Target, the putative acyl carrier protein AcpP from Magnetospira sp.: MSQETMETEVRHLLAAIIDTDAAALTPEAAINSFPGWDSFAHMNIMMMLNETFQVPIDETTIIRCTSLSGILEMLKT

Starting nanobody (VHH): QVQLQESGGGLVQPGGSLRLSCAASGDFSSSDIVGWYRQAPGHQRELVAVKLSLGGTKYTESVKGRFTISRDNARKMVYLQMNSLKPEDTAVYYCNARRLIVGRRMFGSYDYWGQGTQVTVSS

Backbone model:
Amino acid sequence: MSQETMETEVRHLLAAIIDTDAAALTPEAAINSFPGWDSFAHMNIMMMLNETFQVPIDETTIIRCTSLSGILEMLKT
Amino acid sequence: QVQLQESGGGLVQPGGSLRLSCAASGDFSSSDIVGWYRQAPGHQRELVAVKLSLGGTKYTESVKGRFTISRDNARKMVYLQMNSLKPEDTAVYYCNARRLIVGRRMFGSYDYWGQGTQVTVSS
Repeated sequence: MSQETMETEVRHLLAAIIDTDAAALTPEAAINSFPGWDSFAHMNIMMMLNETFQVPIDETTIIRCTSLSGILEMLKT
Repeated sequence: QVQLQESGGGLVQPGGSLRLSCAASGDFSSSDIVGWYRQAPGHQRELVAVKLSLGGTKYTESVKGRFTISRDNARKMVYLQMNSLKPEDTAVYYCNARRLIVGRRMFGSYDYWGQGTQVTVSS
């Protein structure tokens, strides 16, 4: 239950930051390939992950959080 | 705009339980993210649990399976049920409400904090 709810909330937050429809964000949606998910949007996504979920901002997390599926896997831990 | 007041802390033996409460007043919204943080002497404040507006939750690894965050939007209350307490859980626990400001290609937030309540786990 909480994982499905978490995915829904994360998808909506990403959609708002990227300025897109949450339904368009598939697990494969990723930086520099999904429309609007450029470096600037990604910086805001990392800030959101840090402030909301205490994901540290470092070399590992920046690489792991470059797609919706990567973000969701990071939040499972 | 939002005031948070914690209660329920205290001294408890290892293995015991406590229930922390946080009363919100003012402009508190059901869409605000709620959380509990803790700070032990000599350490930075760390996330314990967060609950998003649709019910998604995340816990720090050391408390998973032992702690449960919940909220009652009608009463403007946030709770932390703490079971199987350990000496390493000793800390000041803070209630947090976070208001997100999210728009086209921007992200910001405002935090509201309670005063903190001491939890001490000692034999």

The site on the target was mostly helical. It mixed hydrophobic residues, including Met6, Ile17, Phe40, Met47, Met48 and Phe53, with polar and acidic ones such as Glu9, Asp38, Asn44, Glu51 and Thr52. All structures and binding effects here were computed, not measured, and may be mistaken. Numbering is sequential along each chain and follows no antibody scheme.

## Round 1: position 107

With p.Phe107Leu in CDR3, predicted affinity decreased relative to the starting design. The mutation exchanged an aromatic ring for a smaller, branched side chain. Neither nanobody could be placed reliably on the target, so no contact explained the loss.

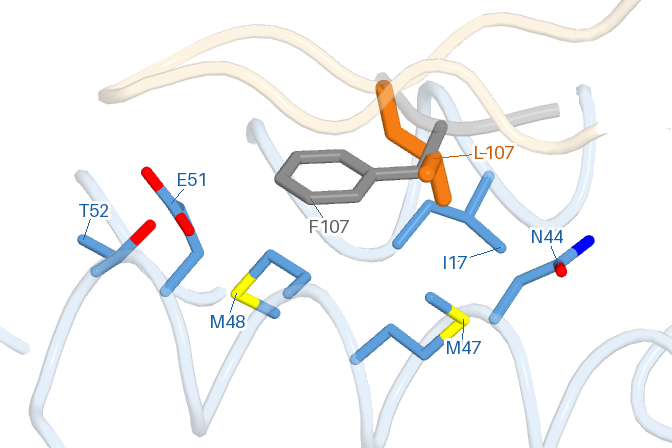
The p.Phe107Leu mutation, old side chain gray and new one orange, with target residues including Asn44, Met47, Met48 and Glu51 in blue. Only one of the repeated predictions is pictured each time, with dashes for its possible hydrogen bonds; the text follows the consensus of the predictions, so the two can differ.

## Round 2: position 55

The CDR2 mutation p.Gly55Leu was predicted to weaken binding. Leucine adds bulk and restricts the backbone more than glycine does, but without a dependable binding orientation for either design, the cause remained open.

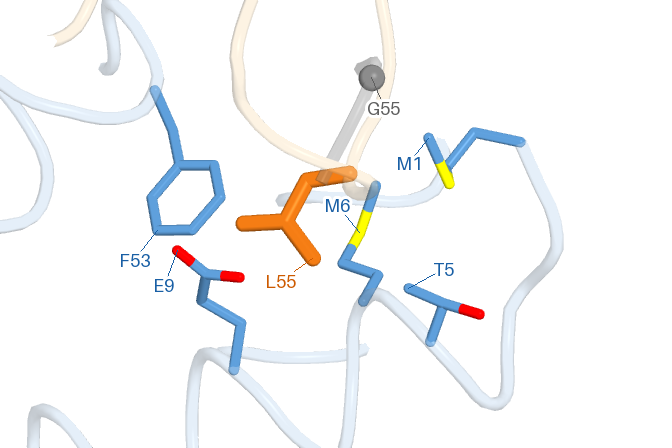
The p.Gly55Leu mutation near target Met6, Glu9 and Phe53, with the old binder overlaid on the new pose.

## Round 3: position 105

A variant carrying p.Arg105Asn in CDR3 was predicted to bind worse. A long, positive side chain became a short, neutral amide. Losing positive charge might matter against an acidic surface, though the placement was too uncertain to identify a partner.

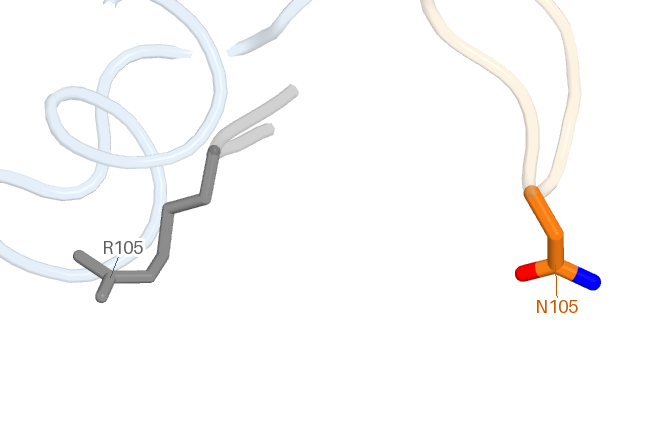
The p.Arg105Asn mutation, with the old binder overlaid on the new pose and no target residue close enough to draw.

## Round 4: positions 52, 54, 105 and 106

After p.Leu52Lys/p.Leu54Asp/p.Arg105Thr/p.Met106Ser, predicted binding was weaker. Two CDR2 leucines became charged, and two long CDR3 side chains became small and polar. No well-defined complex emerged, and the four effects could not be separated.

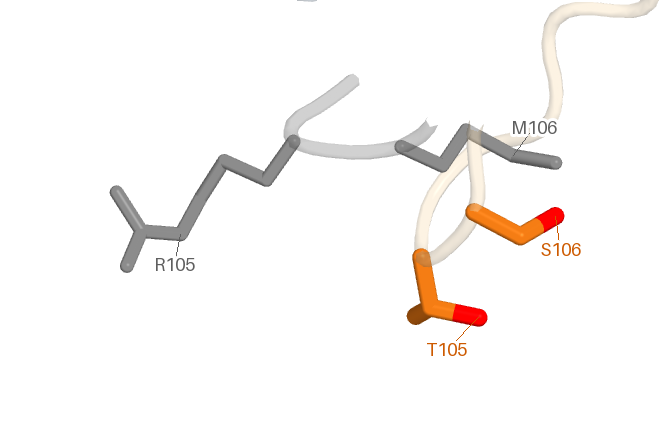
The p.Arg105Thr/p.Met106Ser mutations, with the old binder overlaid on the new pose and no target residue within drawing range.

## Round 5: positions 52 and 102

Combining p.Leu52Ile/p.Val102Phe decreased predicted affinity. Both positions stayed hydrophobic, with different branching in CDR2 and a larger side chain in CDR3. There were again no trustworthy contacts to interpret, and the starting design remained the current lead.

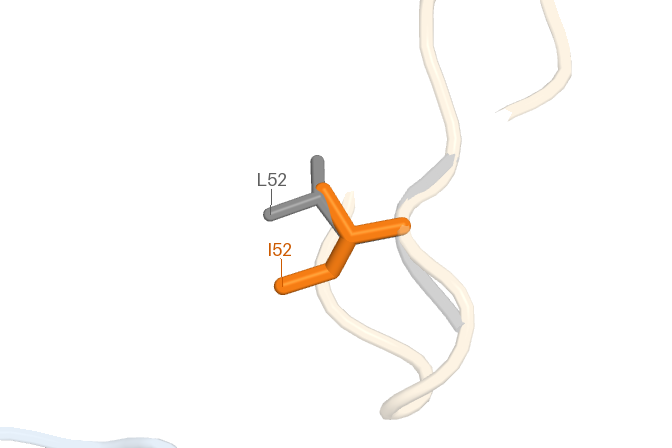
The p.Leu52Ile mutation, with the old binder overlaid on the new pose and no target residue near enough to show.

## Round 6: positions 33 and 57

With p.Ile33Phe/p.Thr57Ile, the modelled interface improved greatly. The previously unsettled nanobody now took up a defined position, with Phe33 in CDR1 against target Thr52 and Ile57 in CDR2 against target Met1.

Both mutations added nonpolar surface, which plausibly suited the threonine's methyl group and the methionine's side chain. Neither was tested alone, so the credit belonged to the pair. This variant became the current lead.

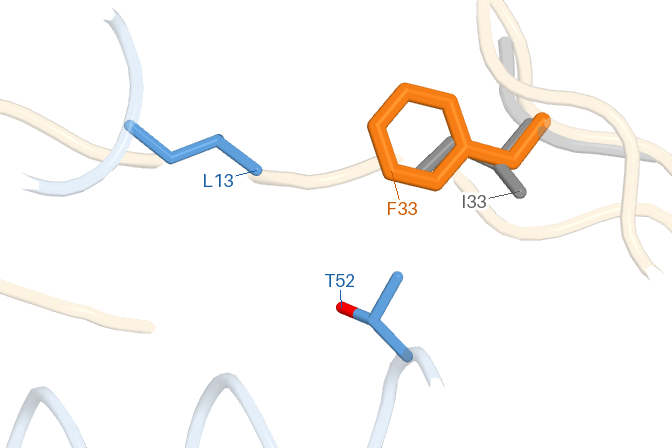
The p.Ile33Phe mutation beside target Leu13 and Thr52.

## Round 7: position 52

Introducing p.Leu52Asn made predicted binding much weaker. In the current lead, Leu52 of CDR2 lay against target Glu9, Thr52 and Phe53, whereas the variant had no reliable placement. A polar amide may have been costly in that partly nonpolar spot, giving up water without finding suitable hydrogen-bond partners.

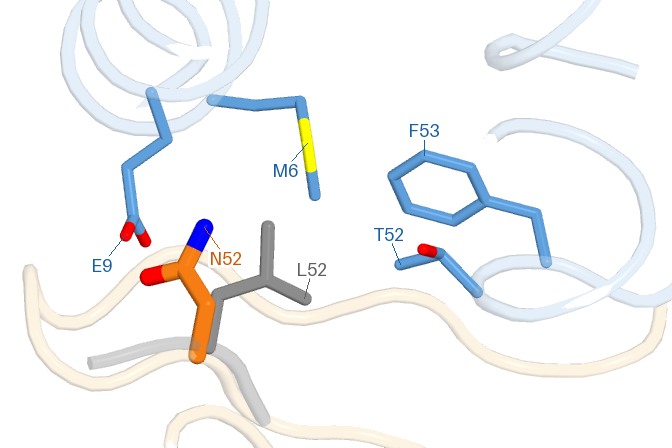
The p.Leu52Asn variant overlaid on the earlier pose, near target Met6, Glu9, Thr52 and Phe53.

## Round 8: positions 98, 100, 103 and 109

The CDR3 combination p.Arg98Ser/p.Leu100Pro/p.Gly103Asn/p.Ser109Trp was predicted to bind far worse. Binder Arg98 had hydrogen-bonded to the backbone of target Glu51, while binder Leu100, Gly103 and Ser109 had only grazed target Leu13, Ala16 and Glu51, respectively.

The variant lost its defined orientation. A serine too short to reach, a proline constraining the loop or a crowded tryptophan could each have contributed. None of the four was kept.

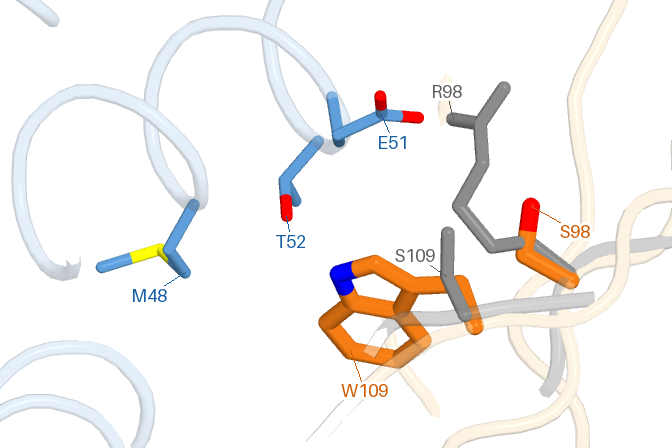
The p.Arg98Ser/p.Ser109Trp mutations overlaid on the earlier pose, near target Met48, Glu51 and Thr52.

## Round 9: position 98

With p.Arg98Lys in CDR3, predicted affinity increased. Lysine preserved arginine's hydrogen bond to the backbone of target Glu51 and added packing against target Glu51 and Thr52. Further along the loop, binder Met106 gained contact with target Phe40, and the backbone of binder Phe107 hydrogen-bonded to target Asn44.

The slimmer side chain may have let CDR3 settle more closely while keeping a positive charge beside the glutamate. Lys98 was carried forward.

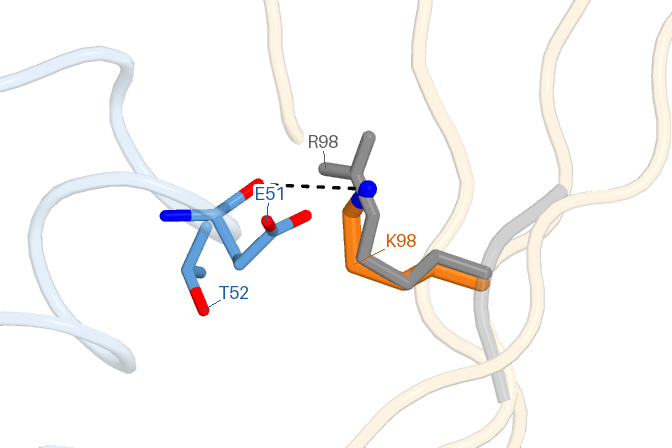
The p.Arg98Lys mutation beside target Glu51 and Thr52.

## Round 10: positions 57 and 104

The pair p.Ile57Val/p.Arg104Ala was predicted to weaken binding sharply. Ile57 in CDR2 had made only marginal contact with target Met6, as had Arg104 in CDR3 with target Ala16, yet shortening both left the placement uncertain. Such light contacts did not explain so large a loss, and the current lead stood.

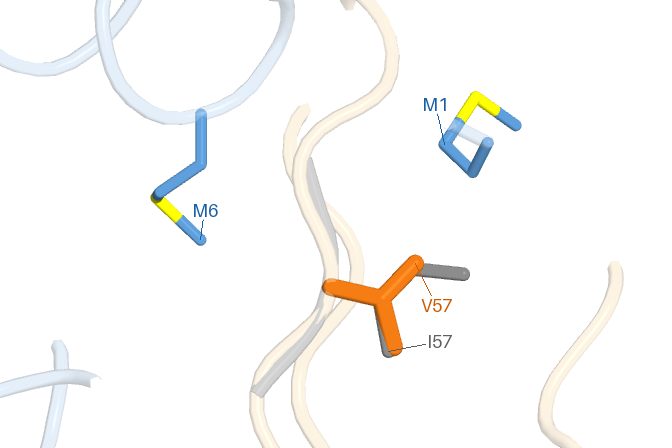
The p.Ile57Val mutation overlaid on the earlier pose, near target Met1 and Met6.

## Round 11: positions 50, 103, 105 and 107

Under p.Val50Lys/p.Gly103Asn/p.Arg105Lys/p.Phe107Tyr, the modelled interface deteriorated severely. In the current lead, binder Val50 touched target Phe53, and binder Gly103 skimmed target Ala16. Binder Arg105 engaged three target residues, forming a salt bridge with Asp38, hydrogen-bonding to the Gly36 backbone and resting on Phe40. Binder Phe107 nestled among target Ile17, Asn44, Met47, Met48 and Glu51.

No dependable complex remained. Possible causes included a charge beside target Phe53, a hydroxyl in the methionine-rich patch and the loss of arginine's broad hydrogen-bonding group. The set was discarded.

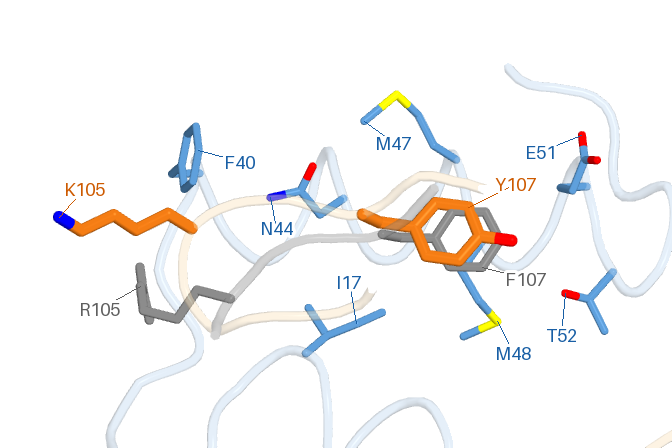
The p.Arg105Lys/p.Phe107Tyr mutations with target residues including Ile17, Phe40, Asn44, Met47 and Met48.

## Round 12: position 52

The p.Leu52Gly variant was predicted to bind better. The CDR2 leucine had contacted target Met6, Glu9 and Phe53, while glycine only brushed Glu9. However, binder Phe33 traded target Leu13 for target Glu9 and Phe53. In the binder framework, Tyr37 gained a hydrogen bond to target Gln54, while Leu47 lost its backbone bond to that residue and its packing against target Phe53.

Removing the side chain apparently made room for neighbours to rearrange, which asparagine in round 7 may have been too large to allow. Gly52 entered the current lead.

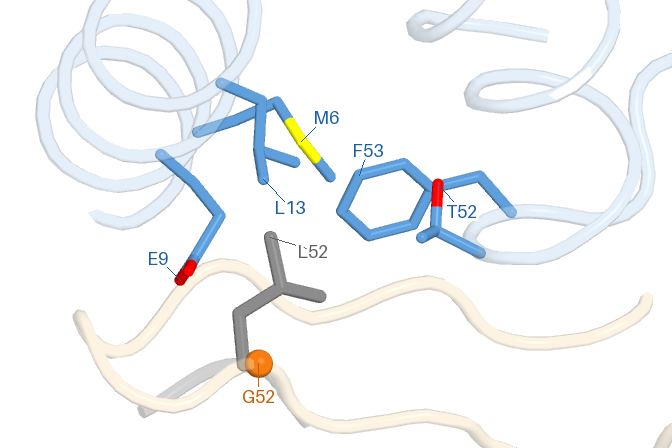
The p.Leu52Gly mutation near target Met6, Glu9, Leu13, Thr52 and Phe53.

## Round 13: positions 56, 102, 106 and 109

Together, p.Gly56Ala/p.Val102Ile/p.Met106Tyr/p.Ser109Ala were predicted to strengthen binding. In CDR2, Ala56 kept the backbone hydrogen bond to target Glu9 and added packing against target Met6, Glu9 and Phe53. In CDR3, Ile102 reached target Ile17 as well as Ala16, and Ala109 replaced a hydrogen bond to target Glu51 with packing. Binder Tyr106 just grazed target Asn44, where methionine had also grazed Ile17.

Elsewhere, binder Ser53 and Lys58 gained hydrogen bonds to target Glu9 and the target Phe53 backbone, respectively. Binder Lys64 and Lys98 lost theirs to the backbones of target Thr77 and Glu51, and binder Arg104 left target Asp19. Small nonpolar additions probably tightened the fit, although no mutation was isolated. All four were kept.

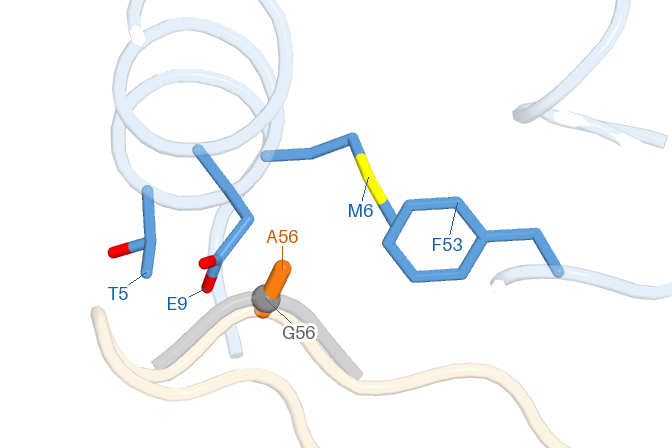
The p.Gly56Ala mutation beside target Thr5, Met6, Glu9 and Phe53.

## Round 14: positions 53 and 56

With p.Ser53Pro/p.Ala56Phe in CDR2, predicted affinity decreased steeply. Binder Ser53 had hydrogen-bonded to target Glu9 through both backbone and side chain. Proline, lacking a backbone NH and a hydroxyl, merely rested against it. Binder Phe56 reached the same target residues as alanine had.

Binder Phe33 and Val50 lost target Phe53, and binder Tyr37 lost its bond to target Gln54. New CDR3 contacts with target Leu13, Ile17 and Asp19 did not compensate. Lost hydrogen bonds and crowding by the ring were both plausible causes, and neither mutation was retained.

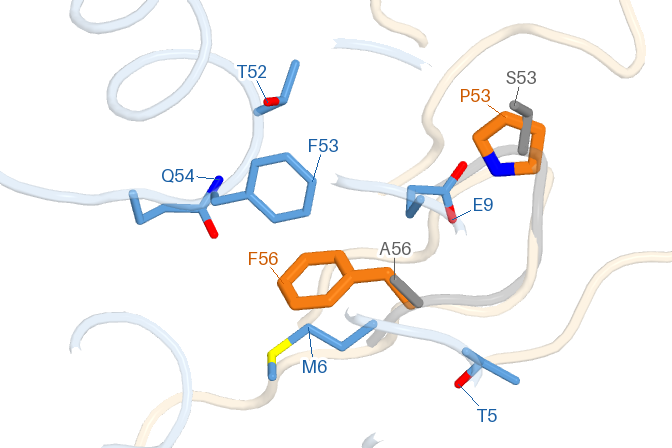
The p.Ser53Pro/p.Ala56Phe mutations with target residues including Met6, Glu9, Phe53 and Gln54.

## Round 15: positions 50, 53, 54 and 98

For p.Val50Tyr/p.Ser53Asp/p.Leu54Arg/p.Lys98Arg, predicted binding was far weaker. Previously, binder Val50 met target Phe53, binder Ser53 and Leu54 hydrogen-bonded to target Glu9, and that leucine lay along target Thr8, Glu9 and His12. Binder Lys98 formed a salt bridge with target Glu51.

The variant could not be positioned with confidence. Aspartate may have repelled target Glu9, and tyrosine may have overfilled valine's space, but the individual effects were unresolved. The current lead was unchanged.

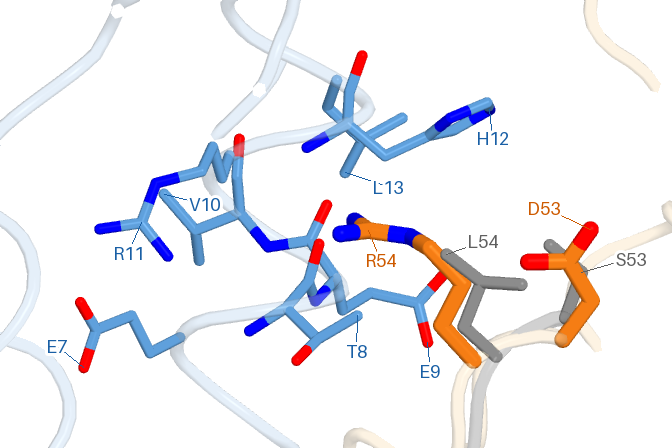
The p.Ser53Asp/p.Leu54Arg mutations overlaid on the earlier pose, alongside target Glu7 through Leu13.

## Round 16: positions 33, 98, 102 and 109

After p.Phe33Ser/p.Lys98Arg/p.Ile102Val/p.Ala109Ser, the modelled interface deteriorated greatly. Binder Phe33 had spanned target Glu9, Thr52 and Phe53, whereas serine made no lasting contact. Binder Val102 kept target Ile17 but lost Ala16. Binder Ser53 also lost its side-chain bond to target Glu9, and binder Leu100 and Arg105 came away from target Thr52 and Phe40.

Binder Arg98 and Ser109 each added a hydrogen bond to target Glu51, the arginine to its backbone, but these apparently could not offset the losses. Removing the aromatic ring was a likely contributor, though it was not tested alone. The variant was dropped.

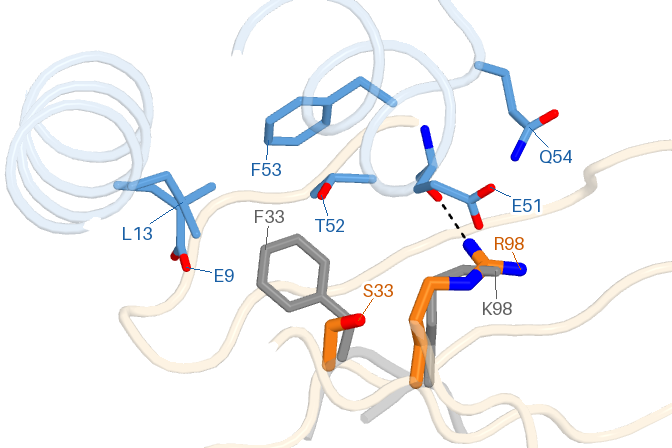
The p.Phe33Ser/p.Lys98Arg mutations with target residues including Glu9, Glu51, Thr52 and Phe53.

## The overall best design

The round 13 design was the best overall and was predicted to bind far better than the start. It carried p.Ile33Phe/p.Leu52Gly/p.Gly56Ala/p.Thr57Ile/p.Arg98Lys/p.Val102Ile/p.Met106Tyr/p.Ser109Ala.

Final sequence: QVQLQESGGGLVQPGGSLRLSCAASGDFSSSDFVGWYRQAPGHQRELVAVKGSLGAIKYTESVKGRFTISRDNARKMVYLQMNSLKPEDTAVYYCNAKRLIIGRRYFGAYDYWGQGTQVTVSS

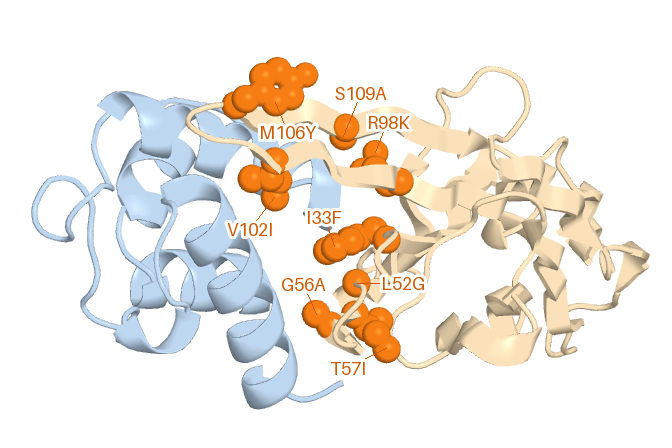
The whole final complex, with the target pale blue, the binder pale orange and side chains that differ from the start as orange spheres.

## What the predictions favored

Around target Thr52 and Phe53, the predictions favored closely fitted nonpolar binder residues: aromatic Phe33, compact Val50 and Ala56, and no side chain at position 52. Target Glu9 was held by hydrogen bonds from the binder backbone at positions 53 to 56 and from the hydroxyl of binder Ser53.

In CDR3, they favored lysine at 98 beside target Glu51 and retained arginine at 105 beside target Asp38 and Phe40. Hydrophobic Ile102 covered target Ala16 and Ile17, and aromatic Phe107 covered target Met47 and Met48. Binder Asp111 remained near target Glu51, a possible repulsion that was never tested.

The clearest thing to avoid was a polar amide at binder position 52. Combined mutations also argued, less directly, against losing the ring at 33, placing proline or an acid at 53, adding charge or bulk at 50, putting a large ring at 56, or shortening 57 and 104 together.